Student: The target is a DUF551 domain-containing protein from Enterobacteriaceae: MGWIKCSDKLPDDDDFVLIWPLPDFGVELHVGQYGCFGKKGHGWYAQVYEHYSGVEFHPIVVTHWQPLPEPPTE

The starting antibody Fv, with heavy (HC) and light (LC) chains each numbered sequentially, is: VH: QVQLVQSGAEVKKPGASVKVSCKASGYLFLLYNIHWVRQAPGQGLEWMGRIQPMDGDAKYAPRLQDRVTMTRDTSTSTVYMELSSLRSEDTAVYYCARSDGLGLDYWGQGTTVTVSS VL: DVVMTQSPLSLPVTLGQPASISCKSSQSLVDINGQNRLNWFQQRPGQSPRRLIYWASTRASGVPDRFSGSGSGTDFTLKISRVEAEDVGVYYCMQTFQYPRTFGQGTRLEIK

Predicted structure:
């Protein structure tokens, strides 16, 4: 399964998928969600751990995505 | 291999609560949302809600939101659905199902809940 | 809520013959990219549902190619080109366009 252009298809709302490109503020975060989270509007988000507030949804720019790979079988 | 194993059948009286568990294995539990779907005897499927194991956030069907609570325990890779103020029409098989960005790809075996006076 | 209406509700079919199941939504399921947010599921007797089709027409992994989905907007169809004994069960469409997710009433396929 290759990368899917966001302009062609979008994942089910709220599901975690591999994303491209990496967020501007991170280099290791490859997972994002497409959805509507509170009052932040419908779009692409990465969950980020914030001091004291825990997990927050930060808007990101995503051009491509794919389903998470299945675990190895061997 | 991906598995969702649910708790056993329950018999309840009207007004009681039931809590059904769904234990996940064979995949990264925190990265896949879990939906709950029920099916009354001889009836179709009804979506109840969805929980995100990553942060515990849940969205519920409006018909049930006053009576349903979904939670998770990350240390045991288990999600729970609790339905309160049970009525006879809550008699159903309750399923958990994993969502992979394309739809509900793996389903638990179902848990029969019977509500009778 | 998006209302999903299936027809027929009961579908007796002769082995080896085609079957066709309709699903209609109360509003368009087409997202901003033109993707139809519709899934099909099969539930064999005594079993949990199984995913057949996503995006209205894409077969899930492991689903035989005799199953195909089509349609757009509000009108969708699941077809089985040649019904086999193992296809007995109830078929459901489900929209993923918005919350709450909603299913059609189901179509019971039986061998006559």

Tutor: Every structure and effect here comes from computational prediction, not measurement.

Student: Does predicted binding rise after LC N33K/Q35L?

Tutor: Yes, it rises, and this mutant becomes the parent sequence. Both positions give up hydrogen bonds to the target backbone but still lie against target Ser7 through Leu10. New contacts may compensate: LC Ile32 meets target Leu10, while LC Arg37 and LC Tyr99 bond to the backbone of target Leu10 and Asp13, respectively.

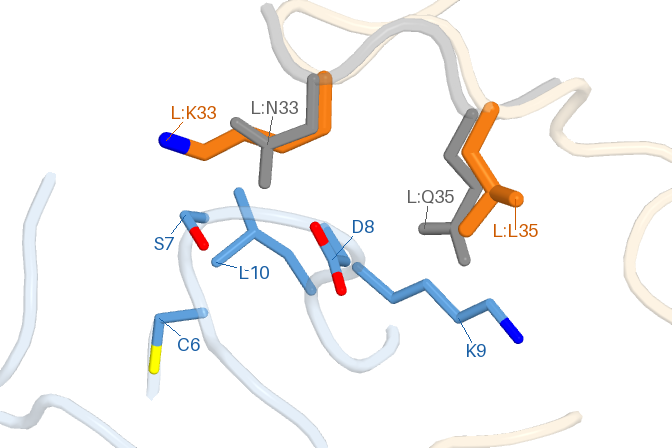
LC N33K/Q35L, with old side chains gray, new ones orange and target Cys6 through Leu10 blue. Throughout, dashed lines are the polar contacts of just the one model drawn; some don't hold up in repeat predictions, and the text doesn't count them.

Student: True or false: HC D100T with LC Y99L is predicted to favor binding.

Tutor: False; it is predicted to disfavor binding. Lacking tyrosine's hydroxyl, LC Leu99 loses the hydrogen bonds to target Asp13 and Asp14. That seems the likelier cause, since HC position 100 only grazes the target either way.

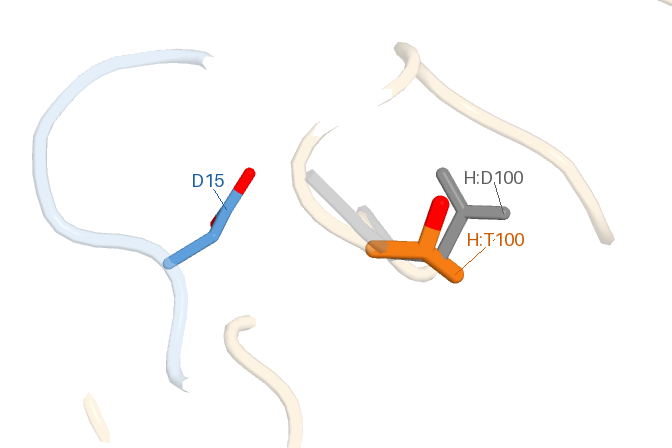
HC D100T beside target Asp15.

Student: HC L102G with LC L35Q: tighter, looser or the same?

Tutor: Far looser, by prediction. In the parent, HC Leu102 rests on target Met1, Trp65 and Pro67, and LC Leu35 on target Lys9. Glycine would leave that hydrophobic patch uncovered, though the mutant cannot be placed reliably enough to check.

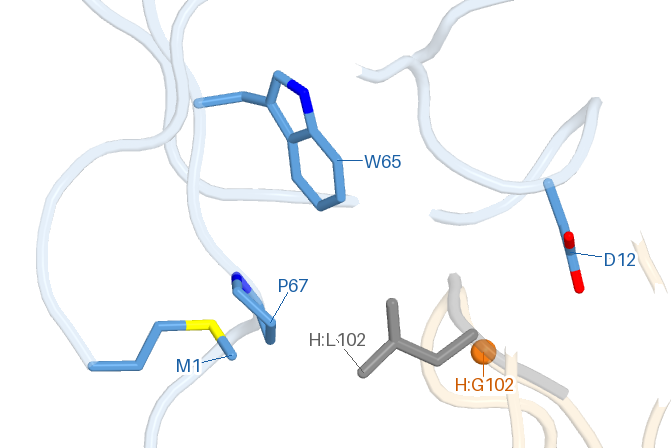
HC L102G with target Met1, Asp12, Trp65 and Pro67.

Student: Tell me if HC L31F/Q52M with LC Y54F compromises binding.

Tutor: It doesn't; predicted binding strengthens, and all three substitutions are kept. HC Phe31 reaches target Phe16 and Val31 as well as Leu68, and LC Phe54 settles against target Met1. HC Met52 stays on target Phe16 but drops the hydrogen bond to Gln33, and HC Lys59 loses its salt bridge to target Asp14. Added hydrophobic contact plausibly outweighs these polar losses.

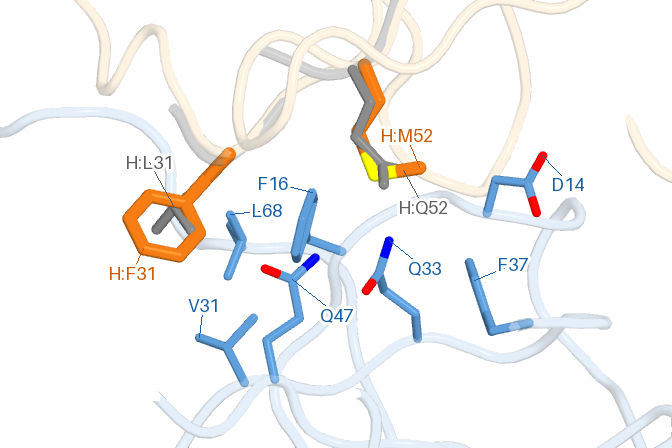
HC L31F/Q52M near target Phe16, Val31, Gln33 and Leu68.

Student: Briefly, what is the expected effect of HC G26Q/S99N?

Tutor: It is expected to diminish binding greatly. HC Gly26 skims target Pro71, and HC Ser99 hydrogen-bonds to target Asp15. Larger residues may not fit, but no dependable complex emerges to show it.

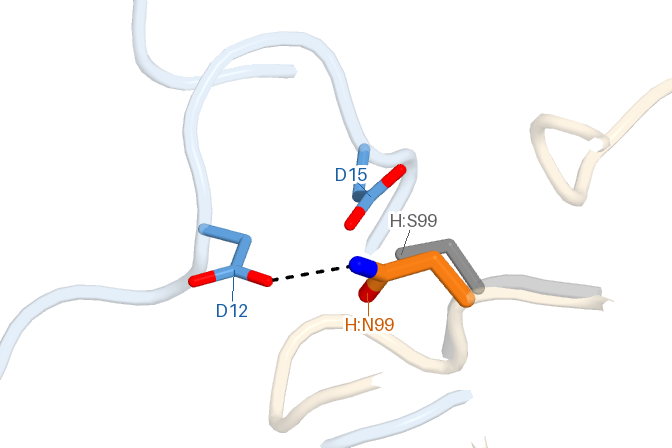
HC S99N beside target Asp12 and Asp15.

Student: Label HC Y32W/S99R with LC L35G: beneficial, detrimental or neutral?

Tutor: Strongly detrimental, as modelled. HC Arg99 forms salt bridges with target Asp12 and Asp15, yet the hydrogen bonds from HC Ser99, Asn33 and Gly103 to those aspartates disappear. LC Gly35 leaves target Lys9, while HC Trp32 stays on target Leu68. Matching charge apparently cannot make up for the lost contacts.

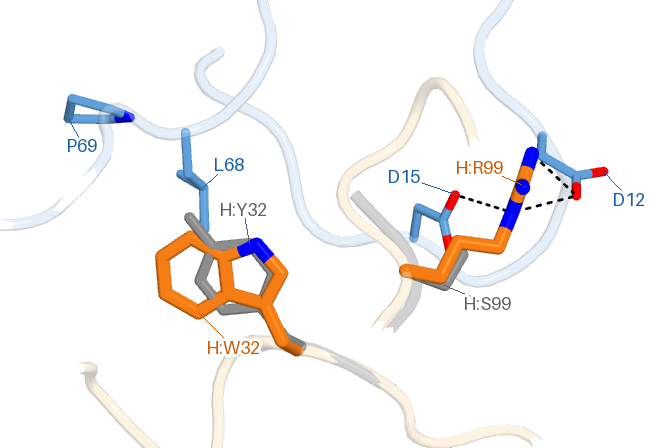
HC Y32W/S99R with target Asp12, Asp15, Leu68 and Pro69.

Student: Does predicted binding rise after HC G26W/Y32N with LC F54W?

Tutor: No, it falls sharply. The mutant removes the HC Tyr32 ring from target Leu68 and adds bulk near target Pro71 and Met1. Its placement is uncertain, so the blame cannot be divided.

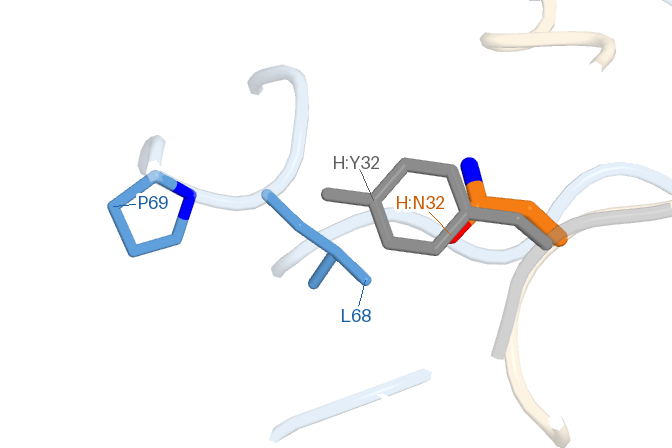
HC Y32N, overlaid on the parent's pose, near target Leu68 and Pro69.

Student: True or false: HC L102G/L104R would favor binding.

Tutor: False; predicted binding is much weaker. HC Arg104 gains contact with target Glu70, but HC Gly102 loses target Trp65 and scarcely reaches Met1 and Pro67. HC Gly101 and Gly103 also lose their backbone bonds to target Asp12. Both mutants carrying HC L102G fare badly, suggesting that the leucine anchors this loop.

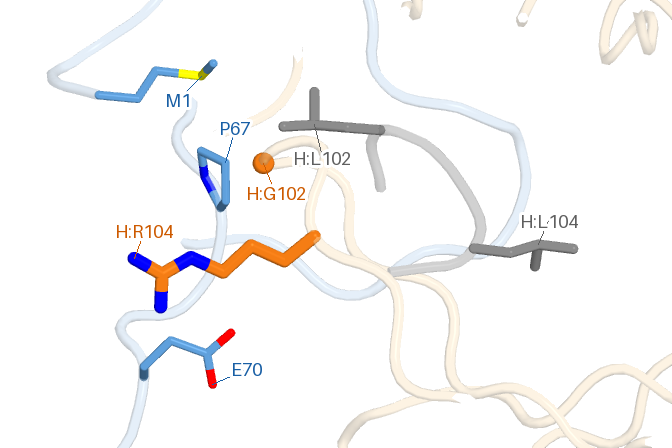
HC L102G/L104R near target Met1, Pro67 and Glu70, with the parent overlaid on the mutant's pose.

Student: What is the verdict on HC F31L with LC A60D: tighter, looser or the same?

Tutor: Looser, in the prediction. HC Leu31 touches the same target residues as phenylalanine, and LC position 60 makes no lasting contact before or after, so the contacts don't explain the drop.

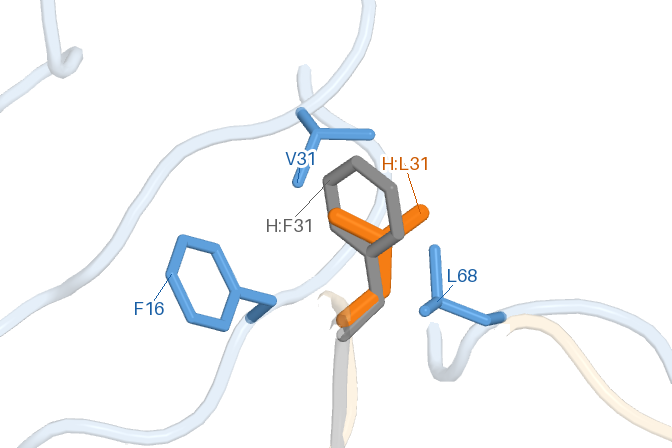
HC F31L beside target Phe16, Val31 and Leu68.

Student: Does HC Y32Q with LC Y99S compromise binding?

Tutor: Yes, predicted binding is severely compromised. HC Gln32 only brushes target Leu68, where tyrosine sits closely, and LC Ser99 loses the hydrogen bond to target Asp14, probably for lack of reach. HC Gly103 also lets go of target Asp12.

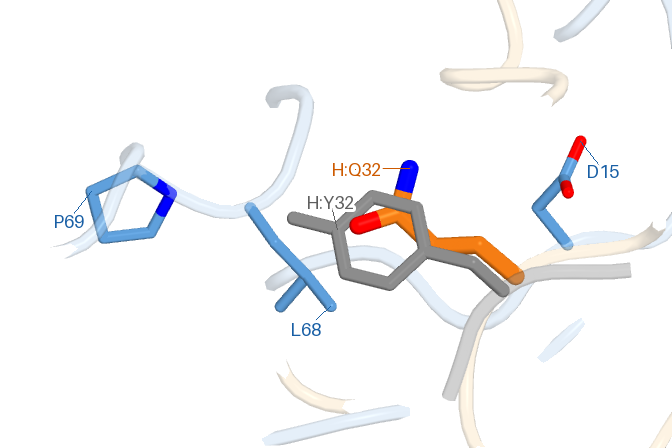
HC Y32Q with target Asp15, Leu68 and Pro69.

Student: What should I expect from HC G103P with LC L35I/W55Y?

Tutor: Expect greatly diminished binding, with no trustworthy bound structure. Proline lacks the backbone NH that HC Gly103 presumably offers target Asp12. The other substitutions could also disturb packing, since LC Leu35 and Trp55 both meet target Lys9, and the tryptophan meets target Trp65 too.

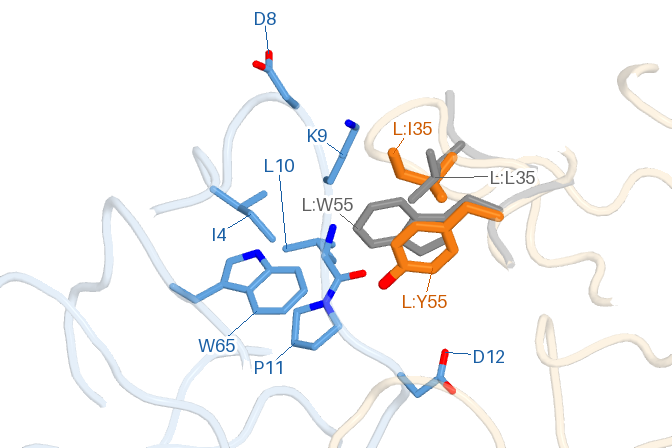
LC L35I/W55Y, overlaid on the parent's pose, near target Lys9, Leu10 and Trp65.

Student: Is HC N33H/R98K beneficial, detrimental or neutral?

Tutor: It is predicted to be highly detrimental. HC Asn33 hydrogen-bonds to target Asp15 and the Asp14 backbone, whereas HC Arg98 only glances off target Glu70. Histidine may not reproduce asparagine's geometry, though the mutant's contacts are too uncertain to read.

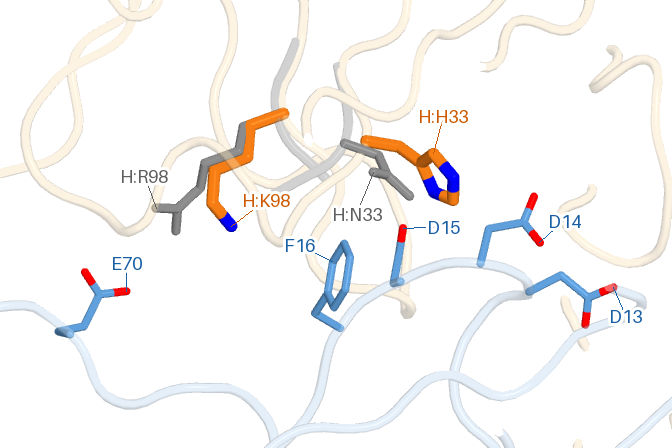
HC N33H/R98K, overlaid on the parent's pose, near target Asp14, Asp15 and Glu70.

Student: Determine whether predicted binding rises after HC D55R with LC W55V.

Tutor: No, it falls steeply, leaving no convincing complex. HC Asp55 hardly reaches target Phe57, so I suspect the loss of LC Trp55, whose broad ring spans target Lys9 and Trp65. Valine offers much less surface.

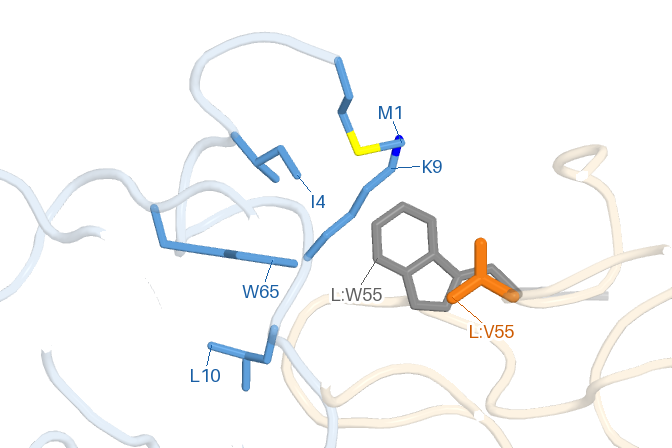
LC W55V, overlaid on the parent's pose, near target Met1, Lys9 and Trp65.

Student: True or false: HC Y32W/N33V with LC W55F would favor binding.

Tutor: False; it is predicted to disfavor binding heavily. Valine cannot make the side-chain hydrogen bonds of HC Asn33, and the aromatic swaps change the rings facing target Leu68, Lys9 and Trp65. Without a reliable arrangement, any of them could be responsible.

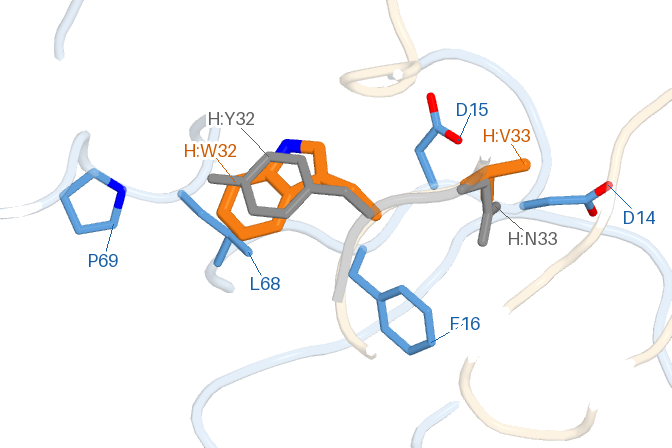
HC Y32W/N33V, overlaid on the parent's pose, near target Asp14, Asp15 and Leu68.

Student: Give a verdict on HC D100G with LC L35Q: tighter, looser or the same?

Tutor: Tighter, as computed, so this becomes the parent sequence. HC Gly100 makes only light contacts, but removing a carboxylate near target Asp15 may ease repulsion. The earlier HC D100T also removes that charge, though its partner LC Y99L may mask any gain. LC Gln35 lies on target Lys9 as leucine does, LC Lys33 gains target Cys6, and LC Arg37 loses its bond to target Leu10.

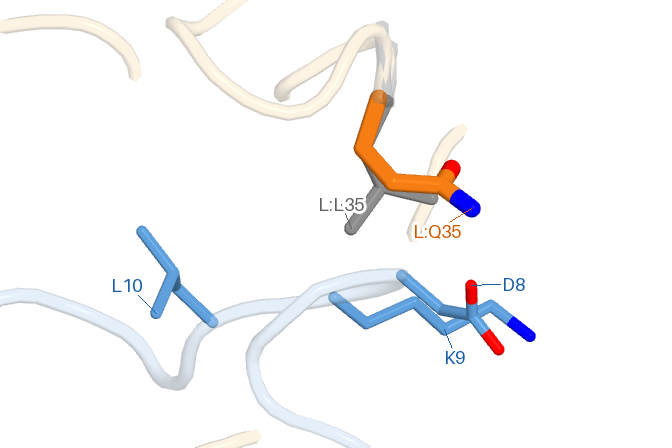
LC L35Q beside target Asp8, Lys9 and Leu10.

Student: Tell me whether HC G26A with LC K33N/R101S compromises binding.

Tutor: Yes, modelled binding suffers greatly. LC Asn33 regains its bond to the target Cys6 backbone, and HC Ala26 still only skims target Pro71. However, LC Tyr99 loses its bond to target Asp14, and LC R101S removes a positive charge near target Asp12 and Asp13. That arginine may matter more than its faint contact suggests.

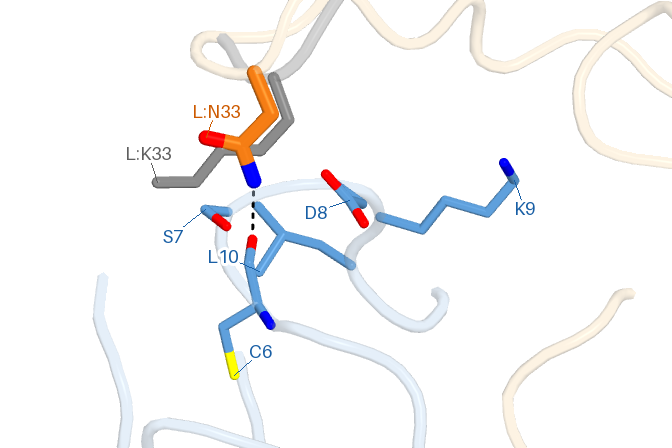
LC K33N with target Cys6 through Leu10.

Student: In short, what is the expected effect of HC Y27Q/N33D?

Tutor: It is expected to diminish binding by a wide margin. HC Gln27 loses the ring's contact with target Pro71. HC Asp33 gives up the hydrogen bonds to target Asp14 and Asp15 and puts a negative charge beside the latter, which probably repels it.

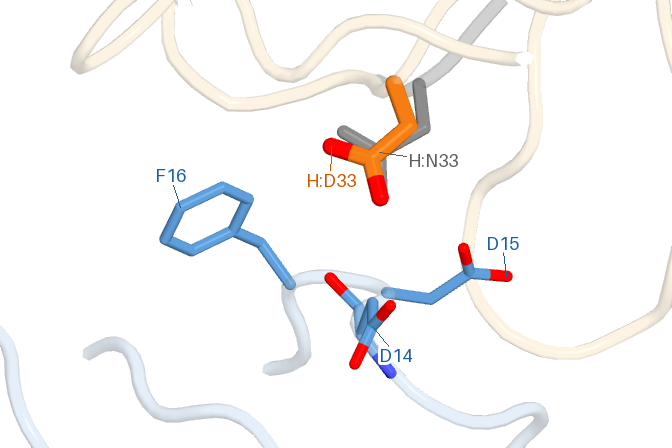
HC N33D beside target Asp14, Asp15 and Phe16.

Student: Which design comes out best overall?

Tutor: The one carrying HC L31F/Q52M/D100G and LC N33K/Y54F, with LC position 35 back at glutamine. It is predicted to bind far better than the start, with a confidently modelled interface: VH: QVQLVQSGAEVKKPGASVKVSCKASGYLFLFYNIHWVRQAPGQGLEWMGRIMPMDGDAKYAPRLQDRVTMTRDTSTSTVYMELSSLRSEDTAVYYCARSGGLGLDYWGQGTTVTVSS VL: DVVMTQSPLSLPVTLGQPASISCKSSQSLVDIKGQNRLNWFQQRPGQSPRRLIFWASTRASGVPDRFSGSGSGTDFTLKISRVEAEDVGVYYCMQTFQYPRTFGQGTRLEIK

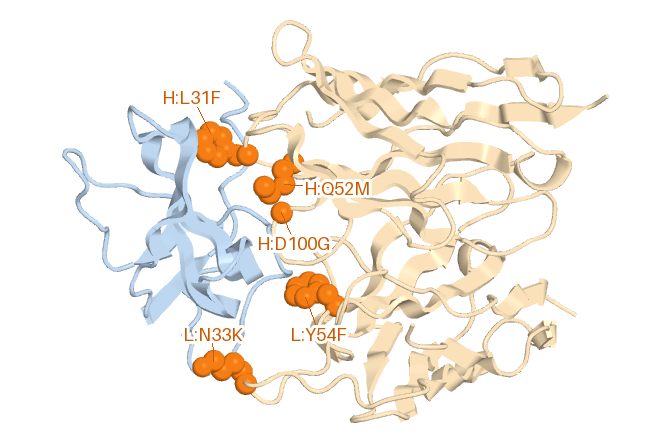
The final complex, with the target pale blue, the binder pale orange and side chains that differ from the start as orange spheres.

Student: What does this target want from a binder?

Tutor: At the target's acidic loop, Asp12 through Asp15, the predictions favor well-placed hydrogen-bond donors: HC Asn33 and Ser99, LC Tyr99, and the backbone of HC Gly101 and Gly103. HC Arg50 and LC Arg37 add salt bridges there, as HC Arg98 does at target Glu70, and glycine appears to suit HC position 100.

Around that loop, they favor large hydrophobic side chains: HC Leu102 on target Met1, Trp65 and Pro67; HC Phe31 on target Phe16, Val31 and Leu68; HC Tyr32 and Tyr27 on target Leu68 and Pro71, respectively; LC Trp55 on target Lys9 and Trp65; and LC Phe54 on target Met1. Along target Cys6 through Leu10, the favored designs carry LC Lys33 with either LC Gln35 or Leu35.

They disfavor shrinking those hydrophobic residues, replacing HC Asn33 or LC Tyr99, enlarging HC Ser99, and placing negative charge beside target Asp15. Because every mutant combines substitutions, each single-position preference remains an inference.